# Shaping a nanobody against a Rho N-terminal domain-containing protein

The target is a Rho termination factor N-terminal domain-containing protein from Hyphomicrobiales, possibly a single domain of it. The site is mostly helical and is bordered by a short stretch of strand and loop.

Target sequence: MSRYTVEITNGTATDAQGTIGYDPPLRTFFLQGFPHPKTDECALWFGTFLEEFLTLESIIKTARAQGYEVRGLKREMILAMLNEAGPPHPPSLGERLGIVR

Starting nanobody: EVKLVESGGGLVQPGGSLRLSCAASGSISDYFNIGWYRQTPGKQRDLVADIYITGSTKYGDSVKGRFTISRDNTKNTVYLQMNSLKPEDTAVYYCYGRDLGLDDYWGQGTQVTVSS

Predicted complex (target, then binder):
């Protein structure tokens, strides 16, 4: 699982310790920010279930639709996450039949 | 700050060829994707060709096999080679790019006219 520090803003506040990454077991990009001061809960927490965000574009677009901007993405971070995600593959026959995971 | 500047448009006969250029500010390796859209009056902009940070390319169905997108990092330029041009390829062609933050940028457009 790759994790990179990014800046996240909602227009009024900024979390300079936001996190973006790729979760290979879930096959999703994830984005976390604005943690609660007394818990580990985050006000912004995308990419929590299987294949929720298959592309970097989709998670950034969803964040923007909810008023969040992600800043500080660098070439190396993007290429590393895209390499970890790989190209989308159709499920094998065994995967589609639930025989192999 | 971010600027995409097209060149190479013009008048060409059916069956002819034309190469469009898009000069980018900053390094083209710092674009998530960069490519070409086209628009005829009264219609939405349609994808023509796109090249991604990974080197992968994508083409609109109507141009696949006739148009080729490429990039030259030494000239900081993206090219659209247009072959076997048809009258329906007549449009304003726009360079389009997204930076690493996935913000959109558009060039000013260049006219391509395919006519006798």
């Amino acid at each position: 699982m790759s994790r990179y520090t990014v800046e996240i803003t909602n227009g009024t506040a900024t979390d300079a310790q936001g996190t973006i990454g790729y979760d290979p077991p879930l096959r999703t990009f994830f984005l976390q920010g604005f943690p609660h001061p007394k818990t580990d809960e985050c006000a912004l927490w995308f990419g929590t279930f299987l294949e929720e965000f298959l592309t970097l574009e989709s998670i950034i677009k969803t964040a923007r639709a909810q008023g969040y901007e992600v800043r500080g993405l660098k070439r190396e971070m993007i290429l590393a996450m895209l390499n970890e995600a790989g190209p989308p593959h159709p499920p094998s026959l065994g995967e589609r039949l639930g025989i192999v995971r | 700050e971010v600027k995409l500047v097209e060149s190479g448009g013009g008048l060409v006969q059916p069956g002819g060829s034309l190469r469009l250029s898009c000069a980018a500010s900053g390094s083209i390796s710092d674009y998530f994707n960069i490519g070409w859209y086209r628009q005829t009056p009264g219609k939405q902009r349609d994808l023509v060709a796109d090249i991604y940070i990974t080197g992968s390319t994508k083409y609109g169905d109507s141009v696949k096999g006739r148009f080729t997108i490429s990039r030259d990092n030494t000239k900081n330029t993206v090219y659209l080679q247009m072959n076997s041009l048809k009258p329906e390829d007549t449009a304003v062609y726009y360079c389009y790019g997204r930076d690493l933050g996935l913000d959109d940028y558009w060039g000013q457009g260049t006219q391509v006219t395919v006519s006798s």

On the target's helices, hydrophobic Leu56, Ile60, Ile78, Leu79 and Leu82 lie among charged Glu57, Lys61, Arg64 and Arg75. Target residues Val70 to Lys74 form the strand and loop.

Every structure here, and every gain, loss or lack of effect, is estimated by computation rather than measured. Each candidate is compared with the parent sequence, the best design so far. Numbering is sequential along each chain and follows no antibody scheme. Residues belong to the nanobody, whose binding loops are CDR1 to CDR3, unless marked as the target's.

## The binding loops and the target's helices

Problem: Candidate 1 has arginine in place of Phe32 in CDR1 and histidine in place of Leu100 in CDR3. How does it fare?

Solution: It ranks far lower. In the parent sequence, Phe32 rests against target Glu57 and Ile78, and Leu100 against target Lys74, Arg75 and Ile78. The candidate cannot be placed reliably, so its contacts are unknown, but polar replacements probably suit the hydrophobic surface poorly.

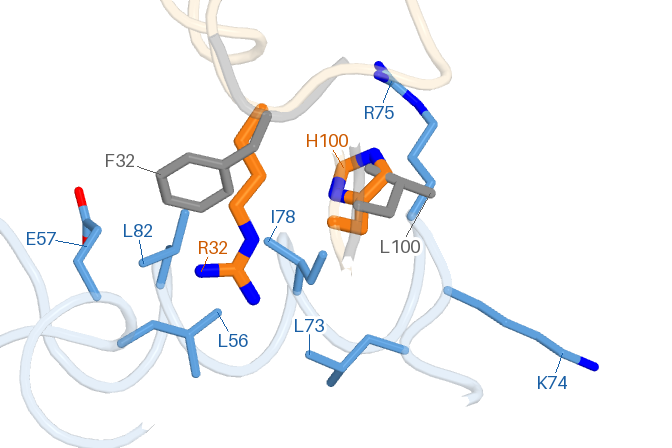
Arginine in place of Phe32 and histidine in place of Leu100 are overlaid on the parent pose near target Glu57 and Ile78, with old side chains gray, new ones orange and target residues blue. The close-ups each come from a single predicted structure, whose polar contacts are dashed; only those that persist from model to model count as bonds in the text.

Problem: What follows from tyrosine in place of both Ser29 in CDR1 and Leu102 in CDR3?

Solution: The modelled interaction gets much weaker. The backbones of Ser29 and Leu102 hydrogen-bond to target Arg75 and Arg64, respectively, and Leu102 lies against target Glu57 and Ile60. Candidate 2 has no dependable pose, perhaps because a bulky, hydroxyl-bearing ring fits badly at one of these positions.

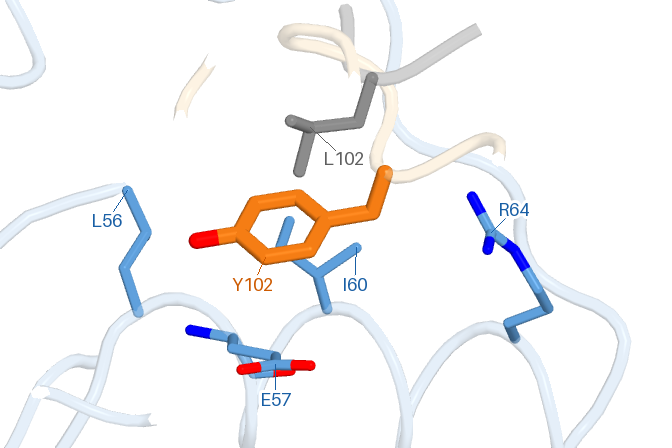
Tyrosine in place of Leu102 is shown with target Leu56, Glu57, Ile60 and Arg64.

Problem: Candidate 3 puts serine in place of both Arg98 and Asp103 in CDR3. What is the effect?

Solution: The pair is predicted to diminish binding sharply. Arg98 forms a salt bridge with target Glu57, and Asp103 with target Arg64. Short, neutral serine can replace neither charge, which may be why no convincing complex emerges.

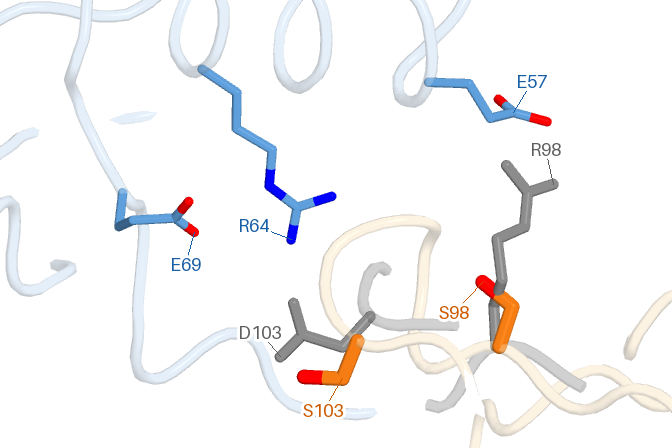
Serines in place of Arg98 and Asp103 are overlaid on the parent pose near target Glu57, Arg64 and Glu69.

Problem: Where does candidate 4 rank, with tryptophan in place of Asp30 in CDR1 and serine in place of Thr54 in CDR2?

Solution: It ranks much lower, and its placement is uncertain. Asp30 only grazes target Arg75, as Thr54 does target Leu82, so the contacts do not explain so large a loss.

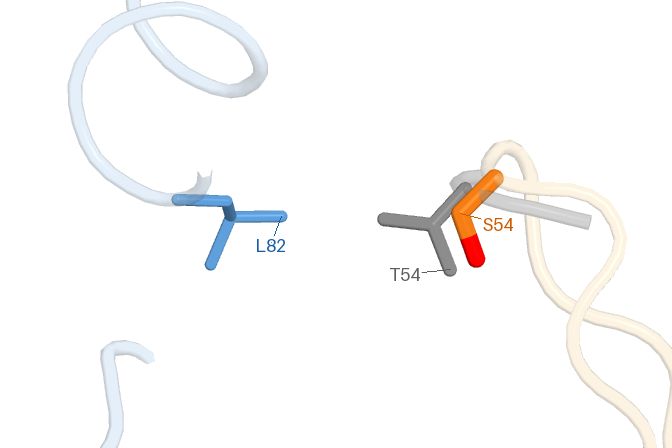
Serine in place of Thr54 is overlaid on the parent pose beside target Leu82.

## Around target Leu56, Ile60 and Ile78

Problem: Candidate 5 carries glutamate in place of Asp30 and phenylalanine in place of Leu102. What happens?

Solution: It ranks higher and becomes the parent sequence. Phe102 keeps leucine's packing against target Glu57 and Ile60 and also reaches target Leu56, although the backbone hydrogen bond to target Arg64 goes. As the pose shifts, Arg98 settles against target Glu57 and Phe32 leaves it. Glu30 makes no lasting contact, so the broader hydrophobic coverage at position 102 is the likelier cause, though neither mutation is tested alone.

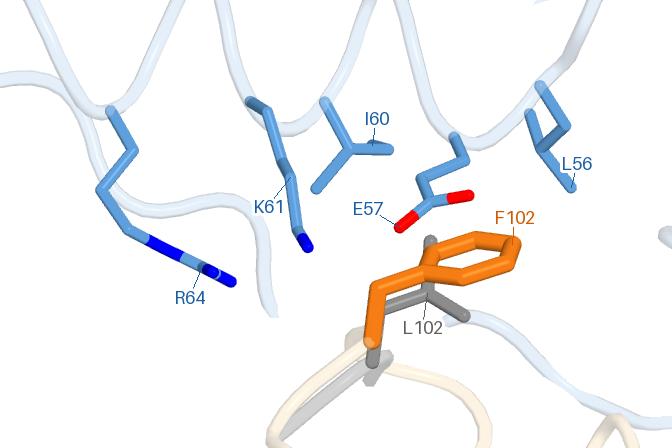
Phenylalanine in place of Leu102 is shown with target Leu56, Glu57 and Ile60.

Problem: What do glycine in place of Ser29 and tyrosine in place of Phe102 do in candidate 6?

Solution: They are predicted to diminish binding greatly. Ser29 only brushes target Arg75, whereas Phe102 covers target Leu56, Glu57 and Ile60. Tyrosine at 102 again comes without a reliable pose, suggesting that its hydroxyl is hard to accommodate, but position 29 also changes both times.

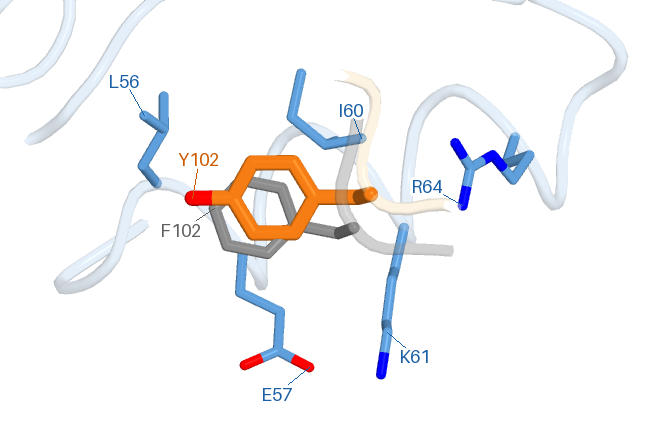
Tyrosine in place of Phe102 appears beside target Leu56, Glu57 and Ile60.

Problem: Candidate 7 combines serine in place of Thr54 with methionine in place of Phe102. How does it compare?

Solution: The modelled interaction gets far weaker, with no trustworthy placement. Flexible methionine may cover target Leu56 and Ile60 less well than a rigid ring. Thr54 merely skims target Leu79 and Leu82, but serine there also appears in candidate 4 and could share the blame.

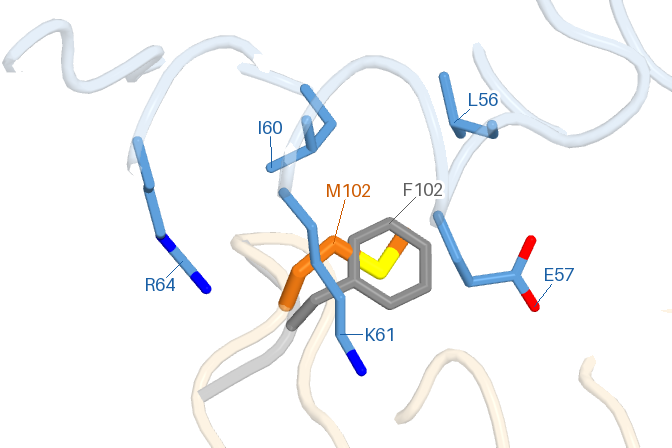
Methionine in place of Phe102 is drawn with target Leu56, Glu57 and Ile60.

Problem: What results from glycine in place of both Leu100 and Phe102?

Solution: Candidate 8 ranks far lower, and its pose is unresolved. Leu100 leans on target Lys74 and Ile78, and Phe102 on the patch around target Ile60. Glycine removes both side chains and probably loosens CDR3 as well.

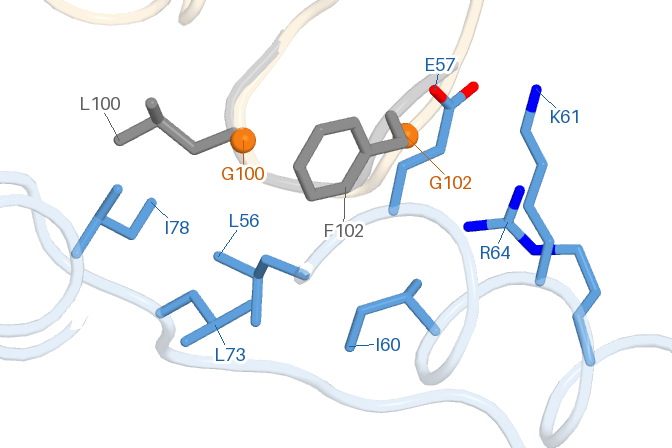
Glycines in place of Leu100 and Phe102 are overlaid on the parent pose near target Leu56, Ile60 and Ile78.

Problem: Candidate 9 has threonine in place of Ser29 and tyrosine in place of Phe32. Where does it stand?

Solution: It ranks about the same, and the parent sequence stays. Thr29 makes fuller contact with target Arg75, and Tyr32 retains the ring's packing against target Ile78 and Leu82. Changes elsewhere may offset any benefit: Ile53 loses its backbone hydrogen bond to target Arg75, while Arg98 loses its packing against target Glu57 and nears the like-charged target Lys61.

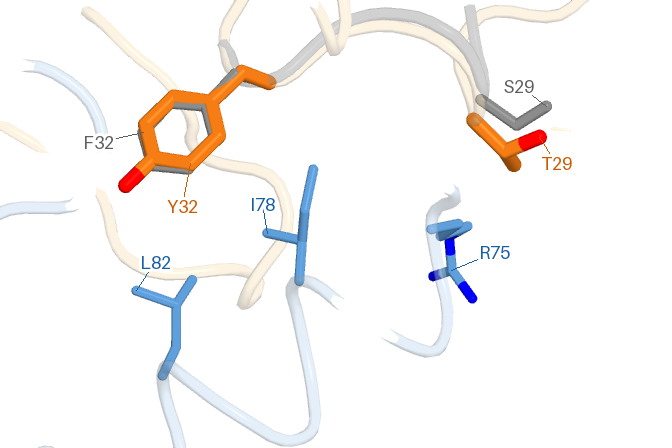
Threonine in place of Ser29 and tyrosine in place of Phe32 appear with target Arg75, Ile78 and Leu82.

Problem: How does candidate 10 fare, with valine in place of Ile53 in CDR2 and leucine in place of Phe102?

Solution: The modelled interaction gets weaker. Val53 still meets target Arg75 and Leu79 but loses target Ile78 and the backbone hydrogen bond. Leu102 keeps the ring's packing partners and regains the backbone bond to target Arg64, while Phe32 and Thr54 add packing. The smaller side chains may fill the interface less well, but their shares of the loss cannot be separated.

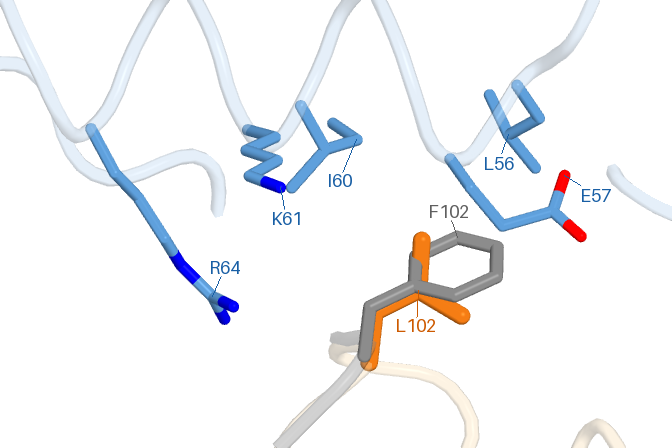
Leucine in place of Phe102 is shown with target Leu56, Ile60 and Arg64.

## CDR3 and the surroundings of target Arg64

Problem: Candidate 11 puts glutamine in place of both Ser29 and Asp103. What is the result?

Solution: The pair is predicted to boost binding, and both mutations carry forward. Gln29, like serine, only brushes target Arg75. Position 103 trades a salt bridge with target Arg64 for a hydrogen bond to target Glu69. Meanwhile, the Phe102 backbone bonds to target Arg64, and Asp104 forms a salt bridge with target Lys61. A neutral amide plausibly suits the neighborhood of target Glu69 better than another negative charge, though this effect is not isolated.

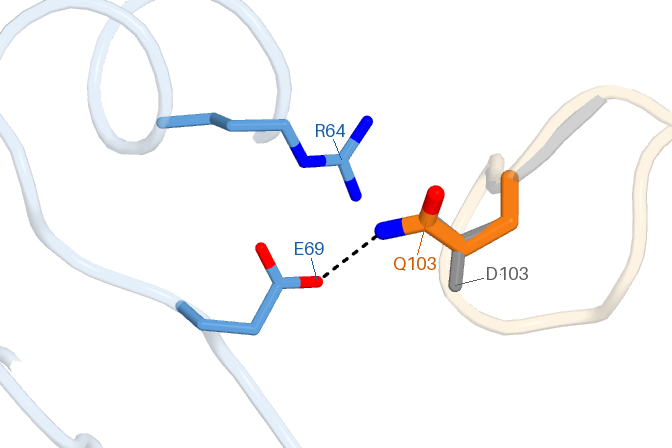
Glutamine in place of Asp103 is shown near target Arg64 and Glu69, with the old binder overlaid on the new pose.

Problem: What happens with tyrosine in place of Arg98 and glutamate in place of Gly101?

Solution: Candidate 12 ranks much lower and cannot be positioned with confidence. Tyrosine cannot reproduce the salt bridge to target Glu57. Gly101 bonds through its backbone to target Arg64, and an acidic side chain may disturb that arrangement. Either mutation could be responsible.

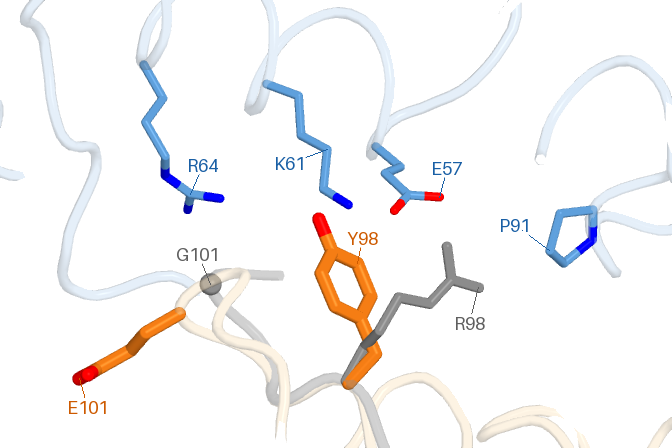
Tyrosine in place of Arg98 and glutamate in place of Gly101 are overlaid on the parent pose near target Glu57, Lys61 and Arg64.

Problem: Candidate 13 has phenylalanine in place of Leu100 and tyrosine in place of Gly101. How does it compare?

Solution: The modelled interaction gets stronger, making this the parent sequence. Phe100 keeps target Lys74, Arg75 and Ile78 and adds target Leu73. Tyr101 preserves the backbone bond to target Arg64, lies against target Val70, Arg71 and Leu73, and hydrogen-bonds to the backbone of target Gly72 and Leu73. The pose shifts, costing Arg98 its packing and Phe102 and Gln103 their hydrogen bonds. The new coverage of the strand and loop appears to outweigh those losses.

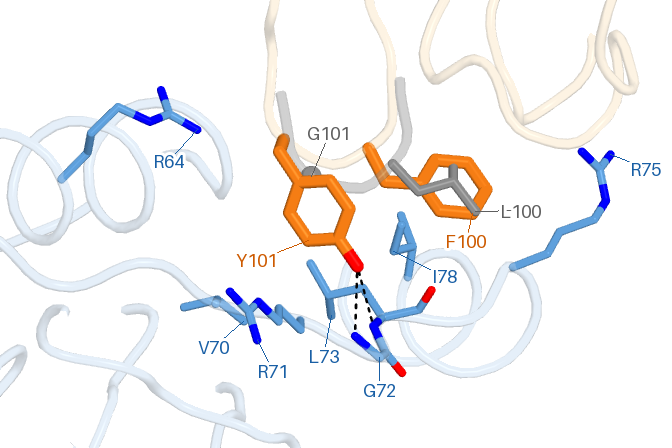
Phenylalanine in place of Leu100 and tyrosine in place of Gly101 appear with target Val70 to Leu73, Arg75 and Ile78.

## Across the helices, strand and loop

Problem: What do tyrosine in place of Phe32 and glutamate in place of Asp104 in CDR3 do in candidate 14?

Solution: Predicted binding is essentially unchanged, and neither mutation is kept. Either ring at position 32 rests on target Ile78 and Leu82, so the hydroxyl seems to add little. In the current pose, neither acid at 104 holds a steady contact.

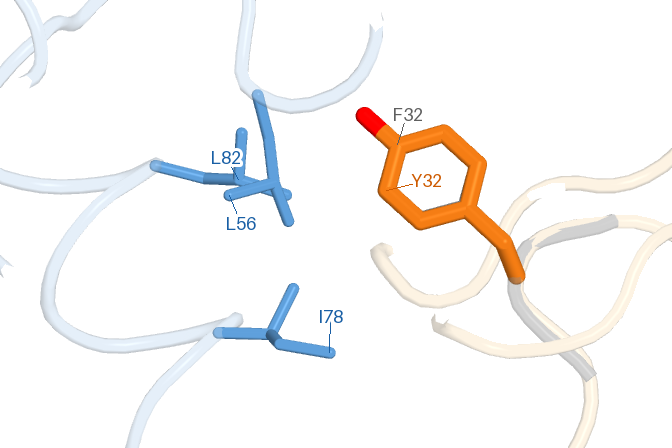
Tyrosine in place of Phe32 is drawn with target Leu56, Ile78 and Leu82.

Problem: Candidate 15 carries phenylalanine in place of Thr54 and arginine in place of Tyr101. Where does it rank?

Solution: It ranks far lower, with no credible pose. Arginine removes the ring lying along the target's strand and loop, and may be repelled by target Arg64 and Arg71. Phenylalanine could also crowd target Leu79 and Leu82, which Thr54 only skims.

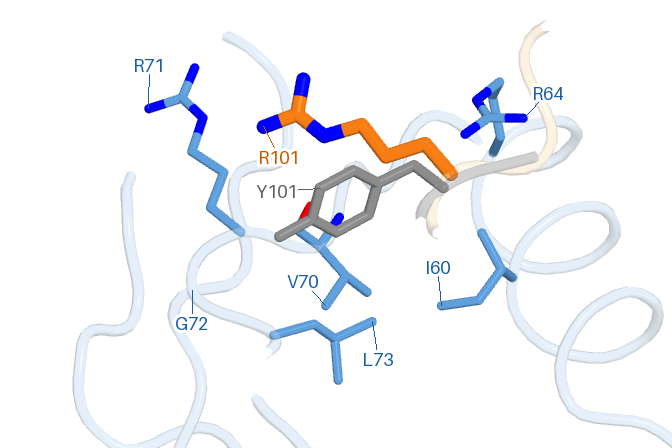
Arginine in place of Tyr101 is overlaid on the parent pose near target Arg64, Val70, Arg71 and Leu73.

Problem: What follows from aspartate in place of Gln29 and asparagine in place of Arg98?

Solution: Candidate 16 ranks lower. Position 29 exchanges a backbone hydrogen bond to target Arg75 for packing and a salt bridge with that residue. Asn98 loses the salt bridge to target Glu57 and finds no steady partner. The new charge pair apparently does not make up for the old one.

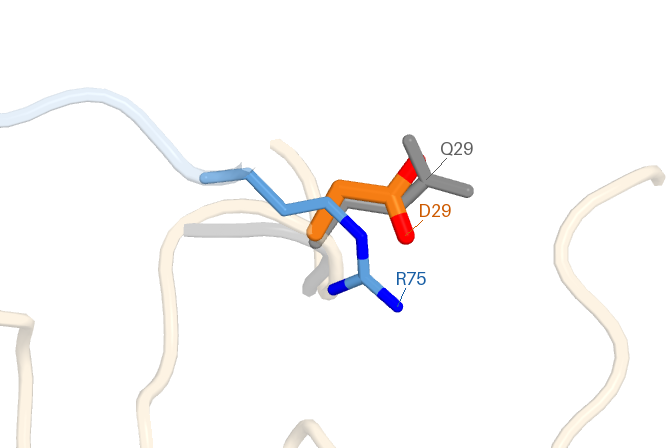
Aspartate in place of Gln29 is shown beside target Arg75.

## The whole interface

The best design is candidate 13, which ranks far higher than the starting nanobody. Its mutations are Gln29, Glu30, Phe100, Tyr101, Phe102 and Gln103.

Final sequence: EVKLVESGGGLVQPGGSLRLSCAASGSIQEYFNIGWYRQTPGKQRDLVADIYITGSTKYGDSVKGRFTISRDNTKNTVYLQMNSLKPEDTAVYYCYGRDFYFQDYWGQGTQVTVSS

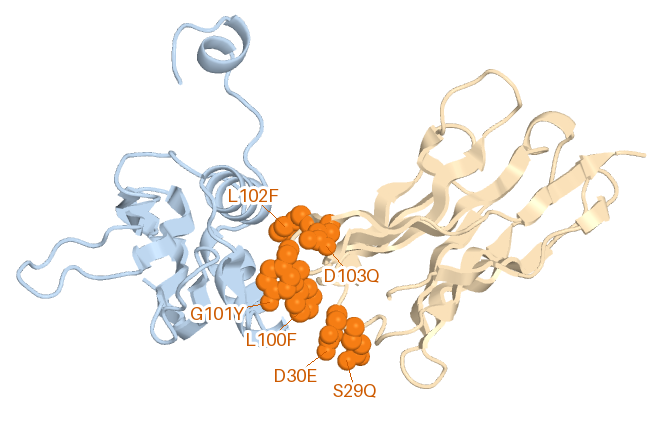
The final complex shows the target in pale blue and the binder in pale orange, with side chains that differ from the start as orange spheres.

The predictions favor an aromatic run in CDR3: Phe100 against target Leu73 and Ile78, Tyr101 packing and hydrogen-bonding along the strand and loop, and Phe102 over target Leu56 and Ile60. They also favor a positive Arg98 opposite target Glu57 and a neutral amide at 103. Around target Ile78, they favor hydrophobic Ile53 and a ring at 32, either phenylalanine or tyrosine.

Because the mutations come in pairs, lessons about single positions remain inferences. With that caution, the predictions argue against replacing Arg98, shortening Ile53, putting serine or phenylalanine at 54, using histidine or glycine at 100, placing a charge at 101, or choosing tyrosine, methionine or glycine at 102.